# Refining a minibinder against a glyoxalase-family protein

A tryptophan, with a glutamate on a neighboring strand, marked one end of the binding site on this target, a glyoxalase/fosfomycin resistance/dioxygenase domain-containing protein from Dermatophilaceae. The site ran across a β-sheet and its bordering loops, and a 72-residue minibinder met it mainly through its third helix. Structures and binding effects alike were computed, and none was checked by experiment.

Target sequence: MAQLLGMTIAINAGDIDDVLDFYTRVFGRGPDTAPMDDFLEWQICPGTWLQLSTGHDRPGANNARMRFEVRDIDEAVGRMAQAQVPIGEIVRVPEVVAFANFSDNWGNALGFYQLLSARQLTTAEERRLQEAEHAARQAARDSADQQTEAAEIIDERAAKLPPIPADGSVPGQTGPTRAG

Starting binder: GLRAIIGRIDPKVVEQLIAVFDAIDKSPDDNRSVYAIALRHFIFTTPAVKELFDKAKSQKELKDALKEYRDQ

The two are predicted to dock like this:
Amino acid sequence: MAQLLGMTIAINAGDIDDVLDFYTRVFGRGPDTAPMDDFLEWQICPGTWLQLSTGHDRPGANNARMRFEVRDIDEAVGRMAQAQVPIGEIVRVPEVVAFANFSDNWGNALGFYQLLSARQLTTAEERRLQEAEHAARQAARDSADQQTEAAEIIDERAAKLPPIPADGSVPGQTGPTRAG
Amino acid sequence: GLRAIIGRIDPKVVEQLIAVFDAIDKSPDDNRSVYAIALRHFIFTTPAVKELFDKAKSQKELKDALKEYRDQ
């Protein structure tokens, strides 16, 4: 069996503020990361992520790509060639990431990627890291909920606060925490 | 500011972050997904990188600060 370490599902959508509102209501919490402009991520469980972004020509039309993390991109691509599964060339950012995109016969978008920027972790180390990330996400969400509840009480006692700026997501800012 | 935070990041990681942002600028938008995965990995594994991303007000500001620091 190929060494599959996780999965990220990337969906292209419309206006990022509308996406933020919709998926915050779906998940009952804001995004876990926003690694670039117009780009939001939720960790669904350890090793599984949902990504939402803008910039697709036709949001909603075949708008997902499933990306599987592999321990070795060259092995994964080699196995696709051996199985006669067409796959794109490996794209590399040296010492950062390597990936290859493909599609099934019905136009569903797929891909493999390997993170190159860290030493290979053992399976036990990977599980501990994923569990720690999940626990940290839970603790941060609980803290954010407490802050939101406090802000709502303050707002009920005082005037309304300004809304979140139109570009309320900034690179490296986690979640939609900017209250005008 | 951002310069002080970047000064606490391994210079190799600074170069790697710049390479990711350059790749984003040169790539189809569909590949932003995999570059987001790479950036998230840096954020979770390097506390100063998380601090940098939290403090920067935009992707442009972050990218410019990294390149400015490298070029000095």

Each variant was built on and compared with the template, meaning the best design up to that point.

## The interface rim and the E41/W49 patch

The first mutation, K57→R, fell in a binder loop where the lysine had no steady contact with the target. Predicted affinity, with the template as reference, was maintained. The arginine found no lasting partner either, so the exchange of one positive side chain for another probably mattered little here. The starting design remained the template.

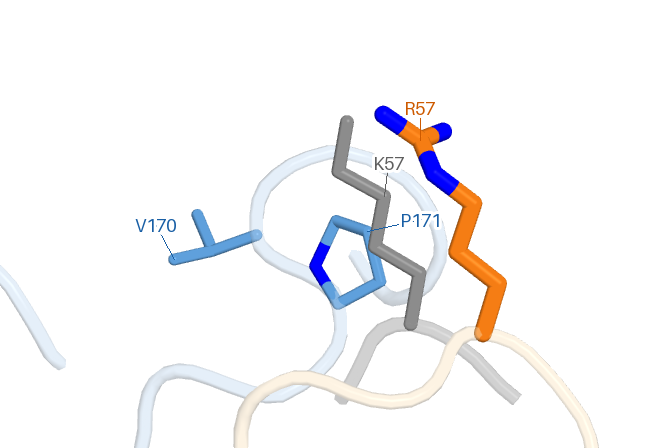
The binder's K57→R mutation near target V170 and P171, with the old side chain in gray, the new one in orange and target residues in blue. These views use one predicted model apiece and draw its polar contacts as dashes; a bond that most other predictions lack is treated as absent in the text.

L39→M/R40→I changed adjacent residues in the third helix. Binder L39 had packed on target P35, while R40 had formed a salt bridge with target E41 and rested on W49. When introduced, the pair impaired modeled binding and was not kept. Methionine still touched P35 and isoleucine lay against E41 and W49, but the salt bridge was gone, the binder shifted, and its A36 left P35. Leaving the glutamate without a positive neighbor was a plausible cause, though the two mutations could not be separated.

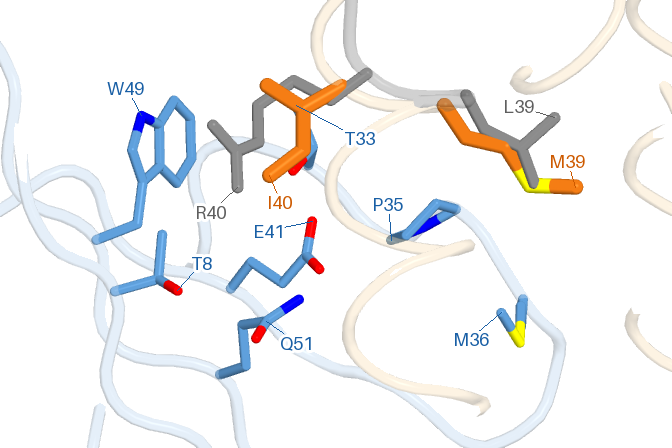
Binder L39→M/R40→I beside target P35, E41 and W49.

Next came I43→M, farther along the helix, where the isoleucine had made no persistent contact. Computed binding came out about equal to the template's, which stayed in place. The longer methionine reached target T33 and P35, and the pose moved. The added contact evidently brought no net benefit.

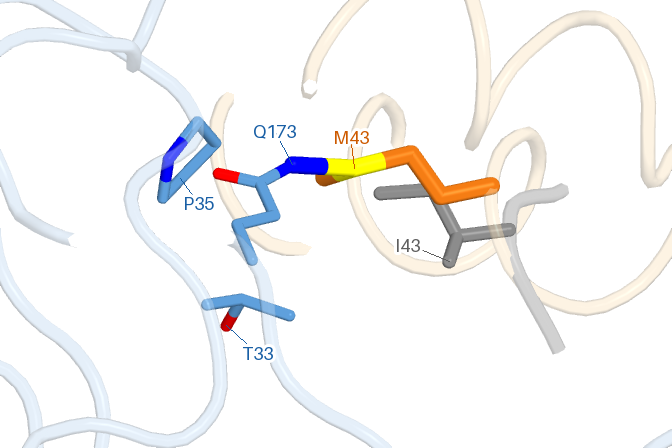
Binder I43→M with target T33 and P35.

Q16→R altered the binder's second helix, where the glutamine had hydrogen-bonded to the backbone of target E95 and packed on V96. This variant's predicted affinity was maintained, and the template stood. Arginine touched both residues and formed a salt bridge with E95, while binder K12 lost its own bridge to that glutamate. One ion pair seemed simply to have replaced another.

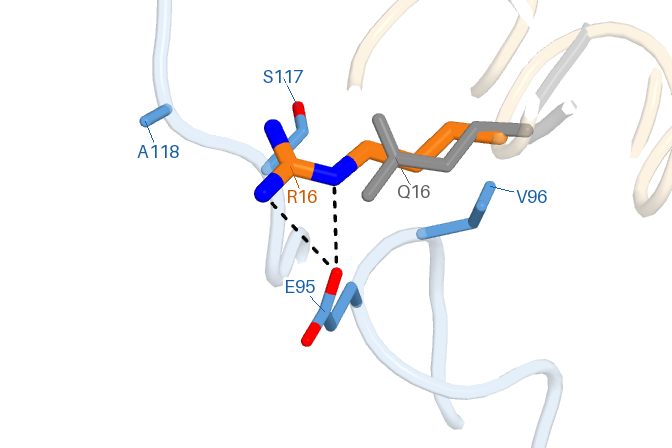
Binder Q16→R next to target E95 and V96.

R40→K revisited the binder arginine that paired with target E41 and lay on W49. The models suggested that this change would leave binding essentially untouched, and it was not adopted. In a shifted pose, lysine packed on target T33, E41 and W49 without a steady salt bridge. That particular bond therefore looked dispensable, perhaps as long as a long, positive side chain stayed near the glutamate.

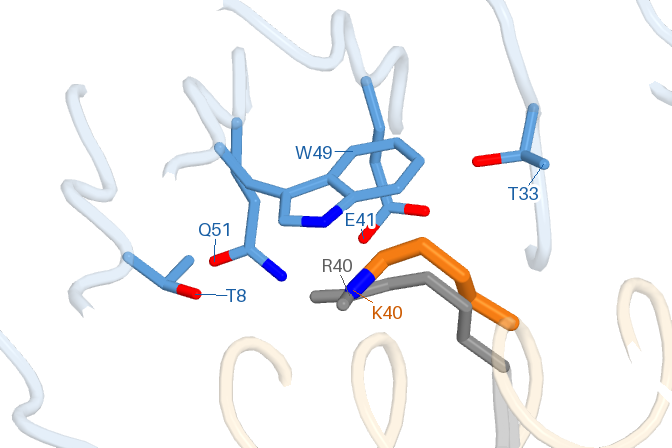
Binder R40→K among target T33, E41 and W49.

In A36→E/S58→W, the binder's alanine had sat against target P35 and F39, and its loop serine had only grazed D37. Expected affinity held level with the template, which was retained. The glutamate spread over target P35, M36, F39, E41 and Q51 and hydrogen-bonded to the M36 backbone, but brought its negative charge close to E41. The tryptophan hardly reached D37, and binder Q59 lost its packing on target M36 and D37. Repulsion and lost packing may have offset the new contacts.

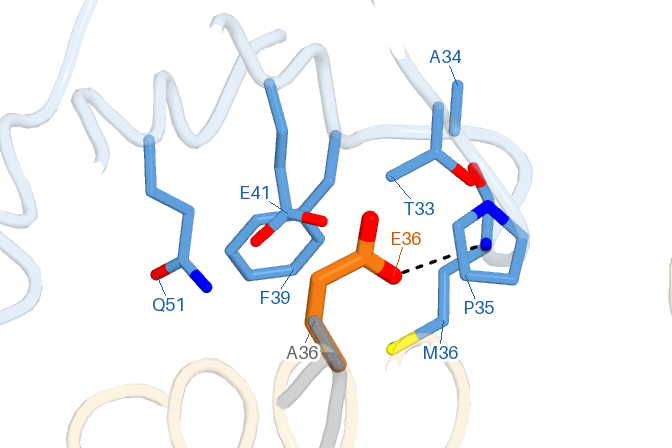
Binder A36→E with target P35, M36, F39, E41 and Q51.

S58→V changed only that loop serine at the fringe of target D37. It had no appreciable effect on predicted binding and was set aside. Valine remained just as peripheral, although neighboring binder Q59 stopped packing on D37. The position probably lay too far out for its side chain to count for much.

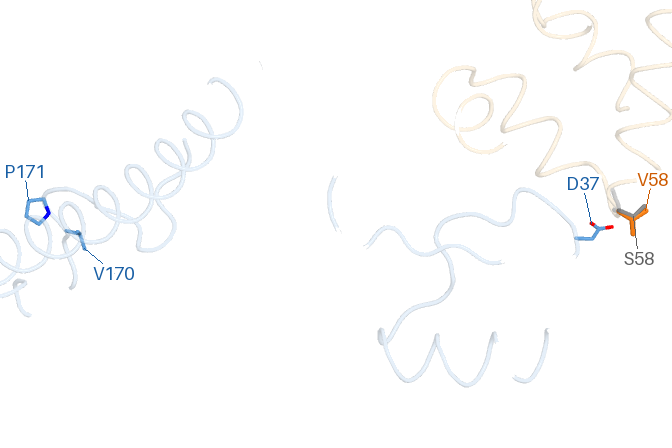
Binder S58→V near target D37, V170 and P171.

## Along the third helix and its flanking loops

F44→W enlarged a binder aromatic that had packed on target T33 and W49. Modeled binding came out on a par with the template, so phenylalanine stayed. Tryptophan kept those contacts and added target D32 and Q43, while binder F42 lost touch with target V96. A broader ring apparently offered no overall advantage at this partly polar edge.

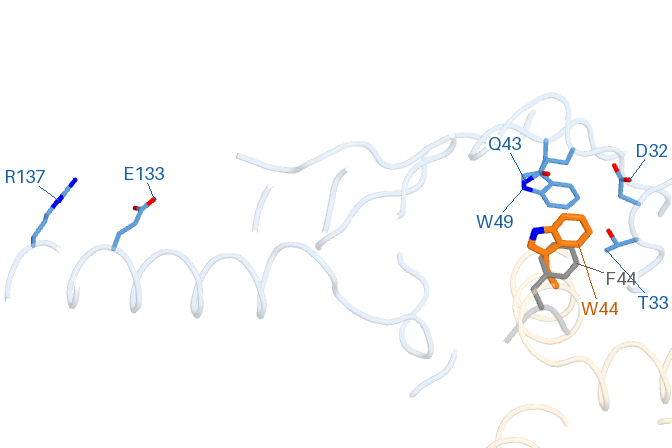
Binder F44→W against target D32, T33, Q43 and W49.

N31→D/H41→N altered both ends of the helix's contact face. Binder N31 had packed on target F99 and hydrogen-bonded to N101, while H41 had rested on target L115. The variant's predicted affinity increased, and it became the template. Aspartate preserved the contacts of N31. The new asparagine stayed on L115 and added hydrogen bonds to target S117 and the backbone of A118 and Q120. A compact amide can both donate and accept such bonds, which made it a likely source of the gain, although neither mutation was tried alone.

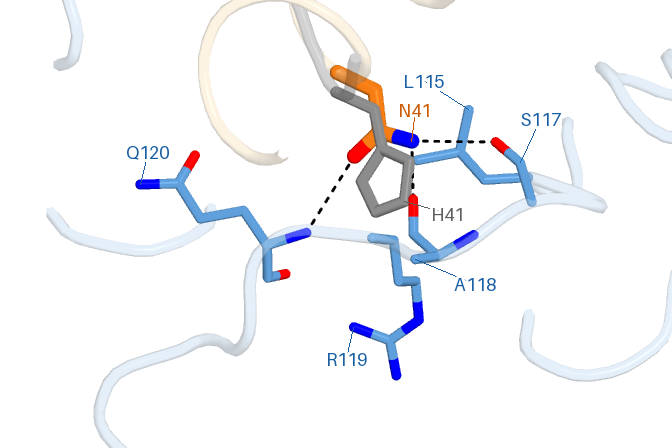
Binder H41→N beside target L115, S117, A118, R119 and Q120.

Q16→Y/D31→L replaced two polar binder residues. Q16 had engaged the target's E95 backbone and V96, and D31 had touched target F99 and bonded to N101. Making these changes was predicted to compromise binding severely, and they were discarded. Tyrosine and leucine kept the packing but neither hydrogen bond. The pose shifted, binder K12 lost its salt bridge, and binder V34 and Y35 came off target Y113 and F99, respectively. Since Q16→R had given up the same backbone bond without penalty, the lost bond to N101 or a poor fit of the tyrosine seemed likelier explanations.

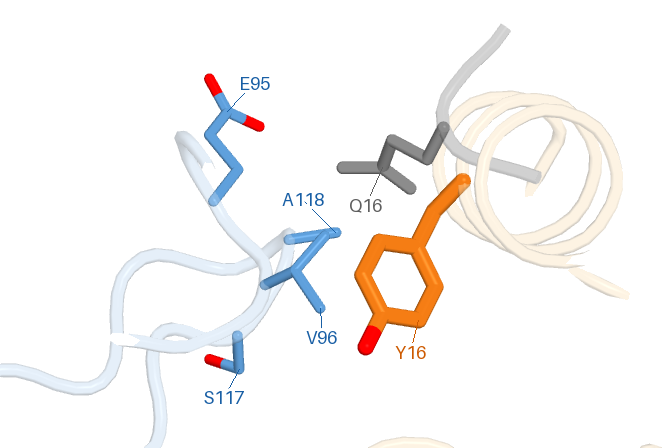
Binder Q16→Y with target E95, V96, S117 and A118.

F44→N put a small polar residue in place of the binder phenylalanine, which in this template touched target T33, W49 and Q120. Computed affinity rose relative to the template, and the mutation was carried forward alongside N31→D/H41→N. Asparagine only brushed those same residues, and binder V34 lost its packing on target R67, so the contacts did not explain the gain. Together with F44→W, the result suggested that this edge had no need of an aromatic ring.

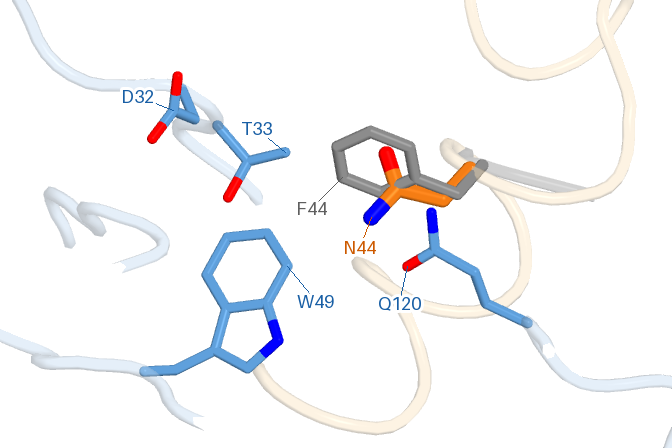
Binder F44→N near target T33, W49 and Q120.

R32→N shortened a binder arginine that by then formed a salt bridge with target D38 and packed on F39. Its introduction left modeled binding much the same, and the template was unchanged. Asparagine gave up the bridge but packed on target M36 and F39, while binder V34 traded target Y113 for R67 and V97. The ion pair may have been worth little, as is common where water competes for charges.

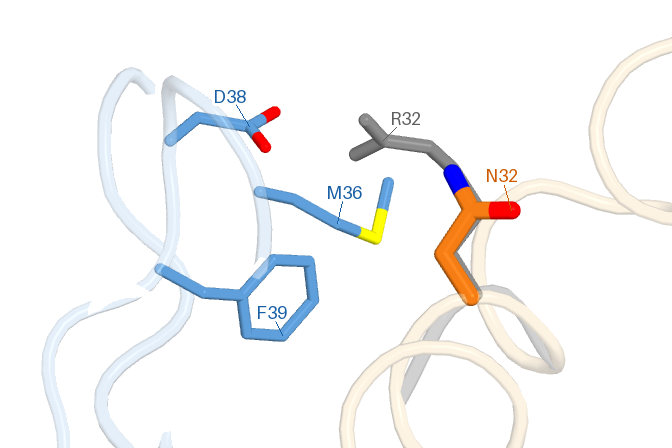
Binder R32→N with target M36, D38 and F39.

## The sheet around Q51 and the P35 loop

S33→F/R40→M changed two binder residues facing the sheet. The serine had hydrogen-bonded to target Q51 and R67. The arginine now bonded to target T8 as well as pairing with E41 and packing on T33 and W49. Predicted binding came out far weaker than for the template, and the pair was dropped. Phenylalanine pressed against target A10, I11, F39, Q51 and S53, but of the serine's hydrogen bonds only the one from the backbone to Q51 survived. Methionine touched just T33. The added nonpolar contact apparently could not replace the polar interactions lost across the two positions.

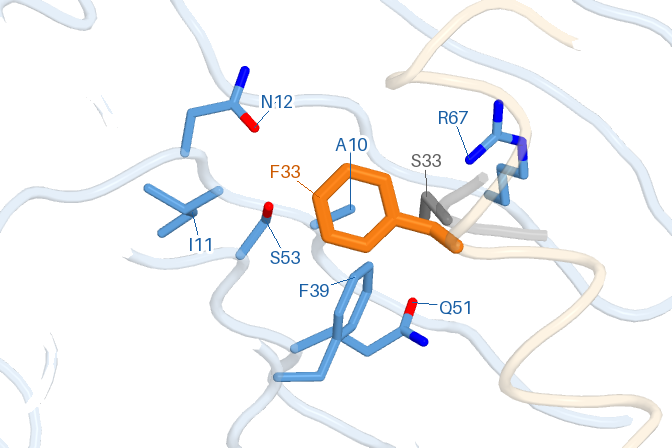
Binder S33→F among target A10, I11, F39, Q51, S53 and R67.

A36→Y/L39→K acted on the binder face against the target's P35 loop. Alanine had nestled against target P35, M36 and F39, and leucine had covered P35. This variant's expected affinity fell sharply, so the template was kept. Tyrosine touched F39 and hydrogen-bonded to target D37, but lysine made no steady contact. Binder I24 also left M36, and I43 left P35. Stripping the nonpolar cover from this loop probably contributed. Size alone was an incomplete explanation, since a glutamate had been accommodated at binder position 36.

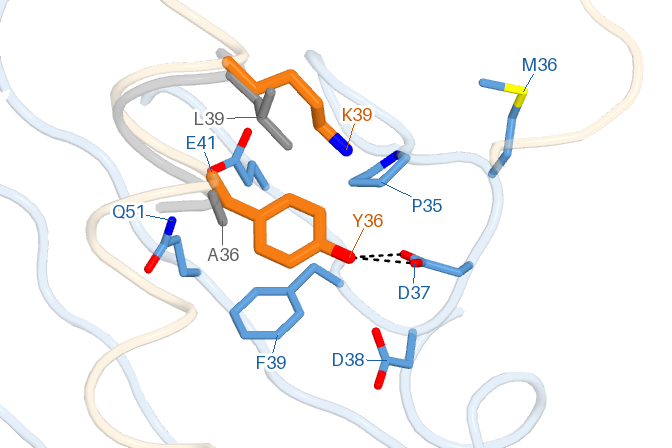
Binder A36→Y/L39→K by target P35, M36, D37 and F39.

L39→Q/R40→M again replaced the binder leucine on target P35 and the arginine spanning target T8, T33, E41 and W49. According to the models, these changes would badly compromise binding, and they were not retained. Glutamine still reached P35, but methionine kept only W49. Binder A36 lost its hold on target P35 and M36, and binder S33 lost a hydrogen bond to target Q51. Every variant with an uncharged residue at position 40 had now fared worse, which pointed to the charge, although each had carried a second mutation.

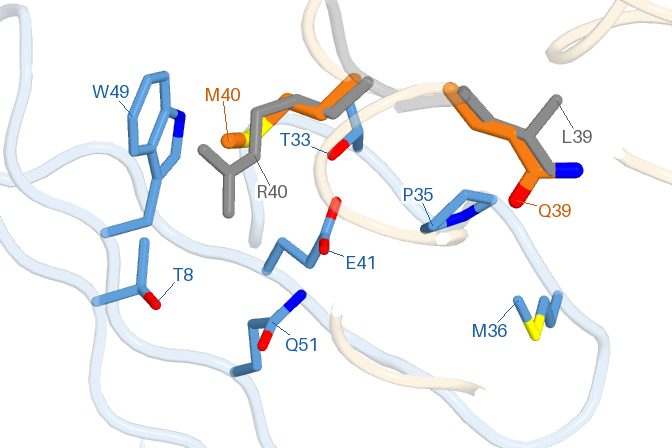
Binder L39→Q/R40→M with target T8, P35, E41 and W49.

## The E95–V97 turn and the D37 contact

K12→L/A38→I replaced the binder lysine paired with target E95 and the alanine packed on target V97. Modeled affinity decreased against the template, which stayed as it was. Leucine made no lasting contact, while isoleucine still sat on V97. Binder F42 came off target V96, and binder S33 lost a bond to target Q51. The missing ion pair, crowding by the branched isoleucine, or both could have been responsible.

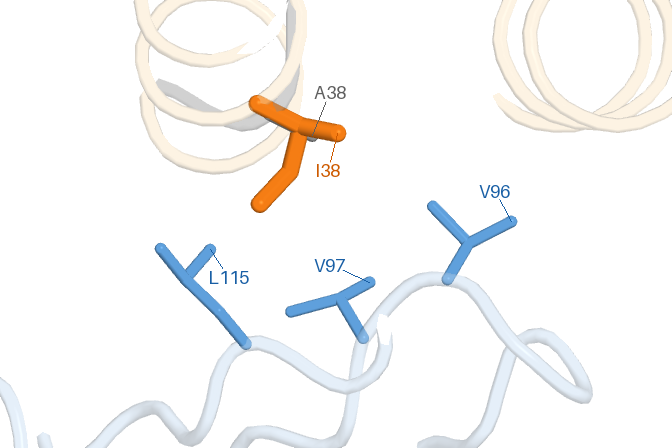
Binder A38→I beside target V96, V97 and L115.

K12→R/F42→G changed the same binder partner of target E95, along with a phenylalanine that lay on target V96 and S117. Introducing the pair greatly impaired predicted binding, and it was rejected. Arginine preserved the salt bridge, but glycine touched nothing steadily. The pose moved, breaking the links from binder R32 to target D38 and from binder R40 to target T8. Glycine was the likelier cause, since it removed the ring's packing and tends to destabilize helices, but it was not tested alone.

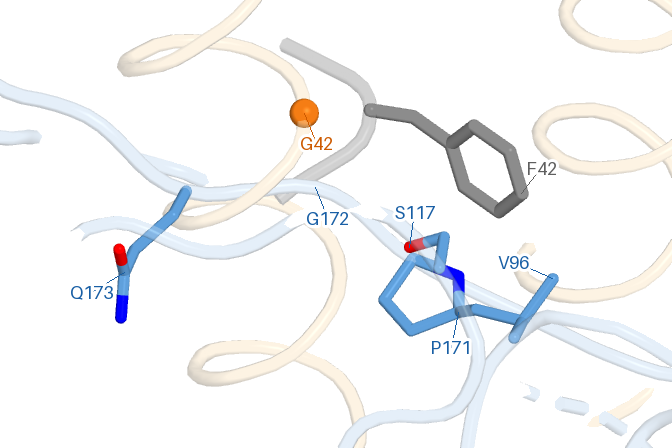
Binder F42→G near target V96 and S117.

Q16→H/Q59→M replaced two binder glutamines. Q16 had bonded to the target's E95 backbone and packed on V96, while Q59 had packed on target M36 and hydrogen-bonded with D37. Computed binding came out weaker than for the template, so both glutamines stayed. Histidine still touched E95 and V96 and bonded to E95, though no longer to its backbone. Methionine kept the M36 packing and the bond made by its own backbone, but could not replace the glutamine's bond to the D37 backbone. That loss may have mattered, though the histidine could have shared in the effect.

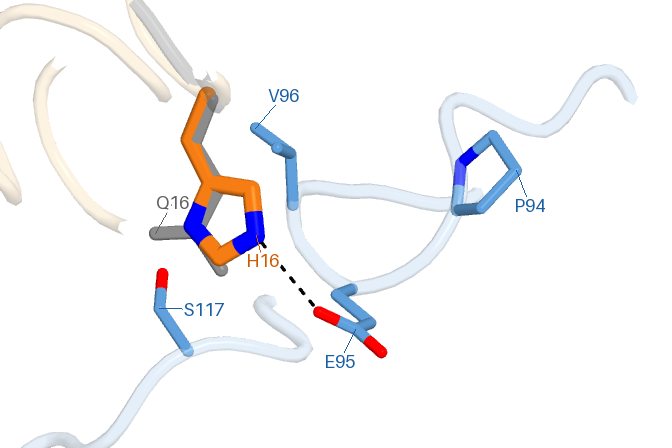
Binder Q16→H with target P94, E95, V96 and S117.

## What the target asked of a binder

The best design overall carried N31→D/H41→N/F44→N. Its predicted binding was far better than that of the starting binder, and its interface was modeled with confidence.

Final binder: GLRAIIGRIDPKVVEQLIAVFDAIDKSPDDDRSVYAIALRNFINTTPAVKELFDKAKSQKELKDALKEYRDQ

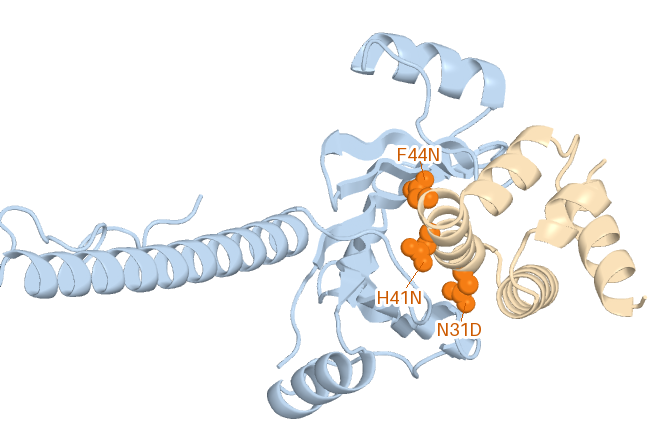
The whole final complex, with the target in pale blue, the binder in pale orange and the side chains that differ from the start as orange spheres.

The predictions favored a third helix that combined nonpolar packing with well-placed polar groups. Binder V34, Y35 and I37, never mutated, covered the sheet around target V97, F99 and Y113. Small A36 and nonpolar L39 fitted the target's P35 loop, while A38 and aromatic F42 met target V97 and V96.

Among the binder's polar positions, the models favored a hydrogen-bonding residue at 31 for target N101, serine at 33 for target Q51 and R67, and a long positive side chain at 40 near target E41 and W49. They preferred asparagine at 41, beside target S117, and at 44, where it outperformed phenylalanine. On the flanks, the best design kept a positive partner for target E95 and Q59 against target D37. Binder positions 32, 43, 57 and 58 tolerated the substitutions tried.

The changes to avoid, on these predictions, were exchanging the polar anchors for hydrophobic side chains, uncovering the target's P35 loop and removing the ring at binder position 42. Those lessons came from paired mutations, so each position's share remained uncertain. Extra bulk at the rim brought more contacts without any predicted gain in binding.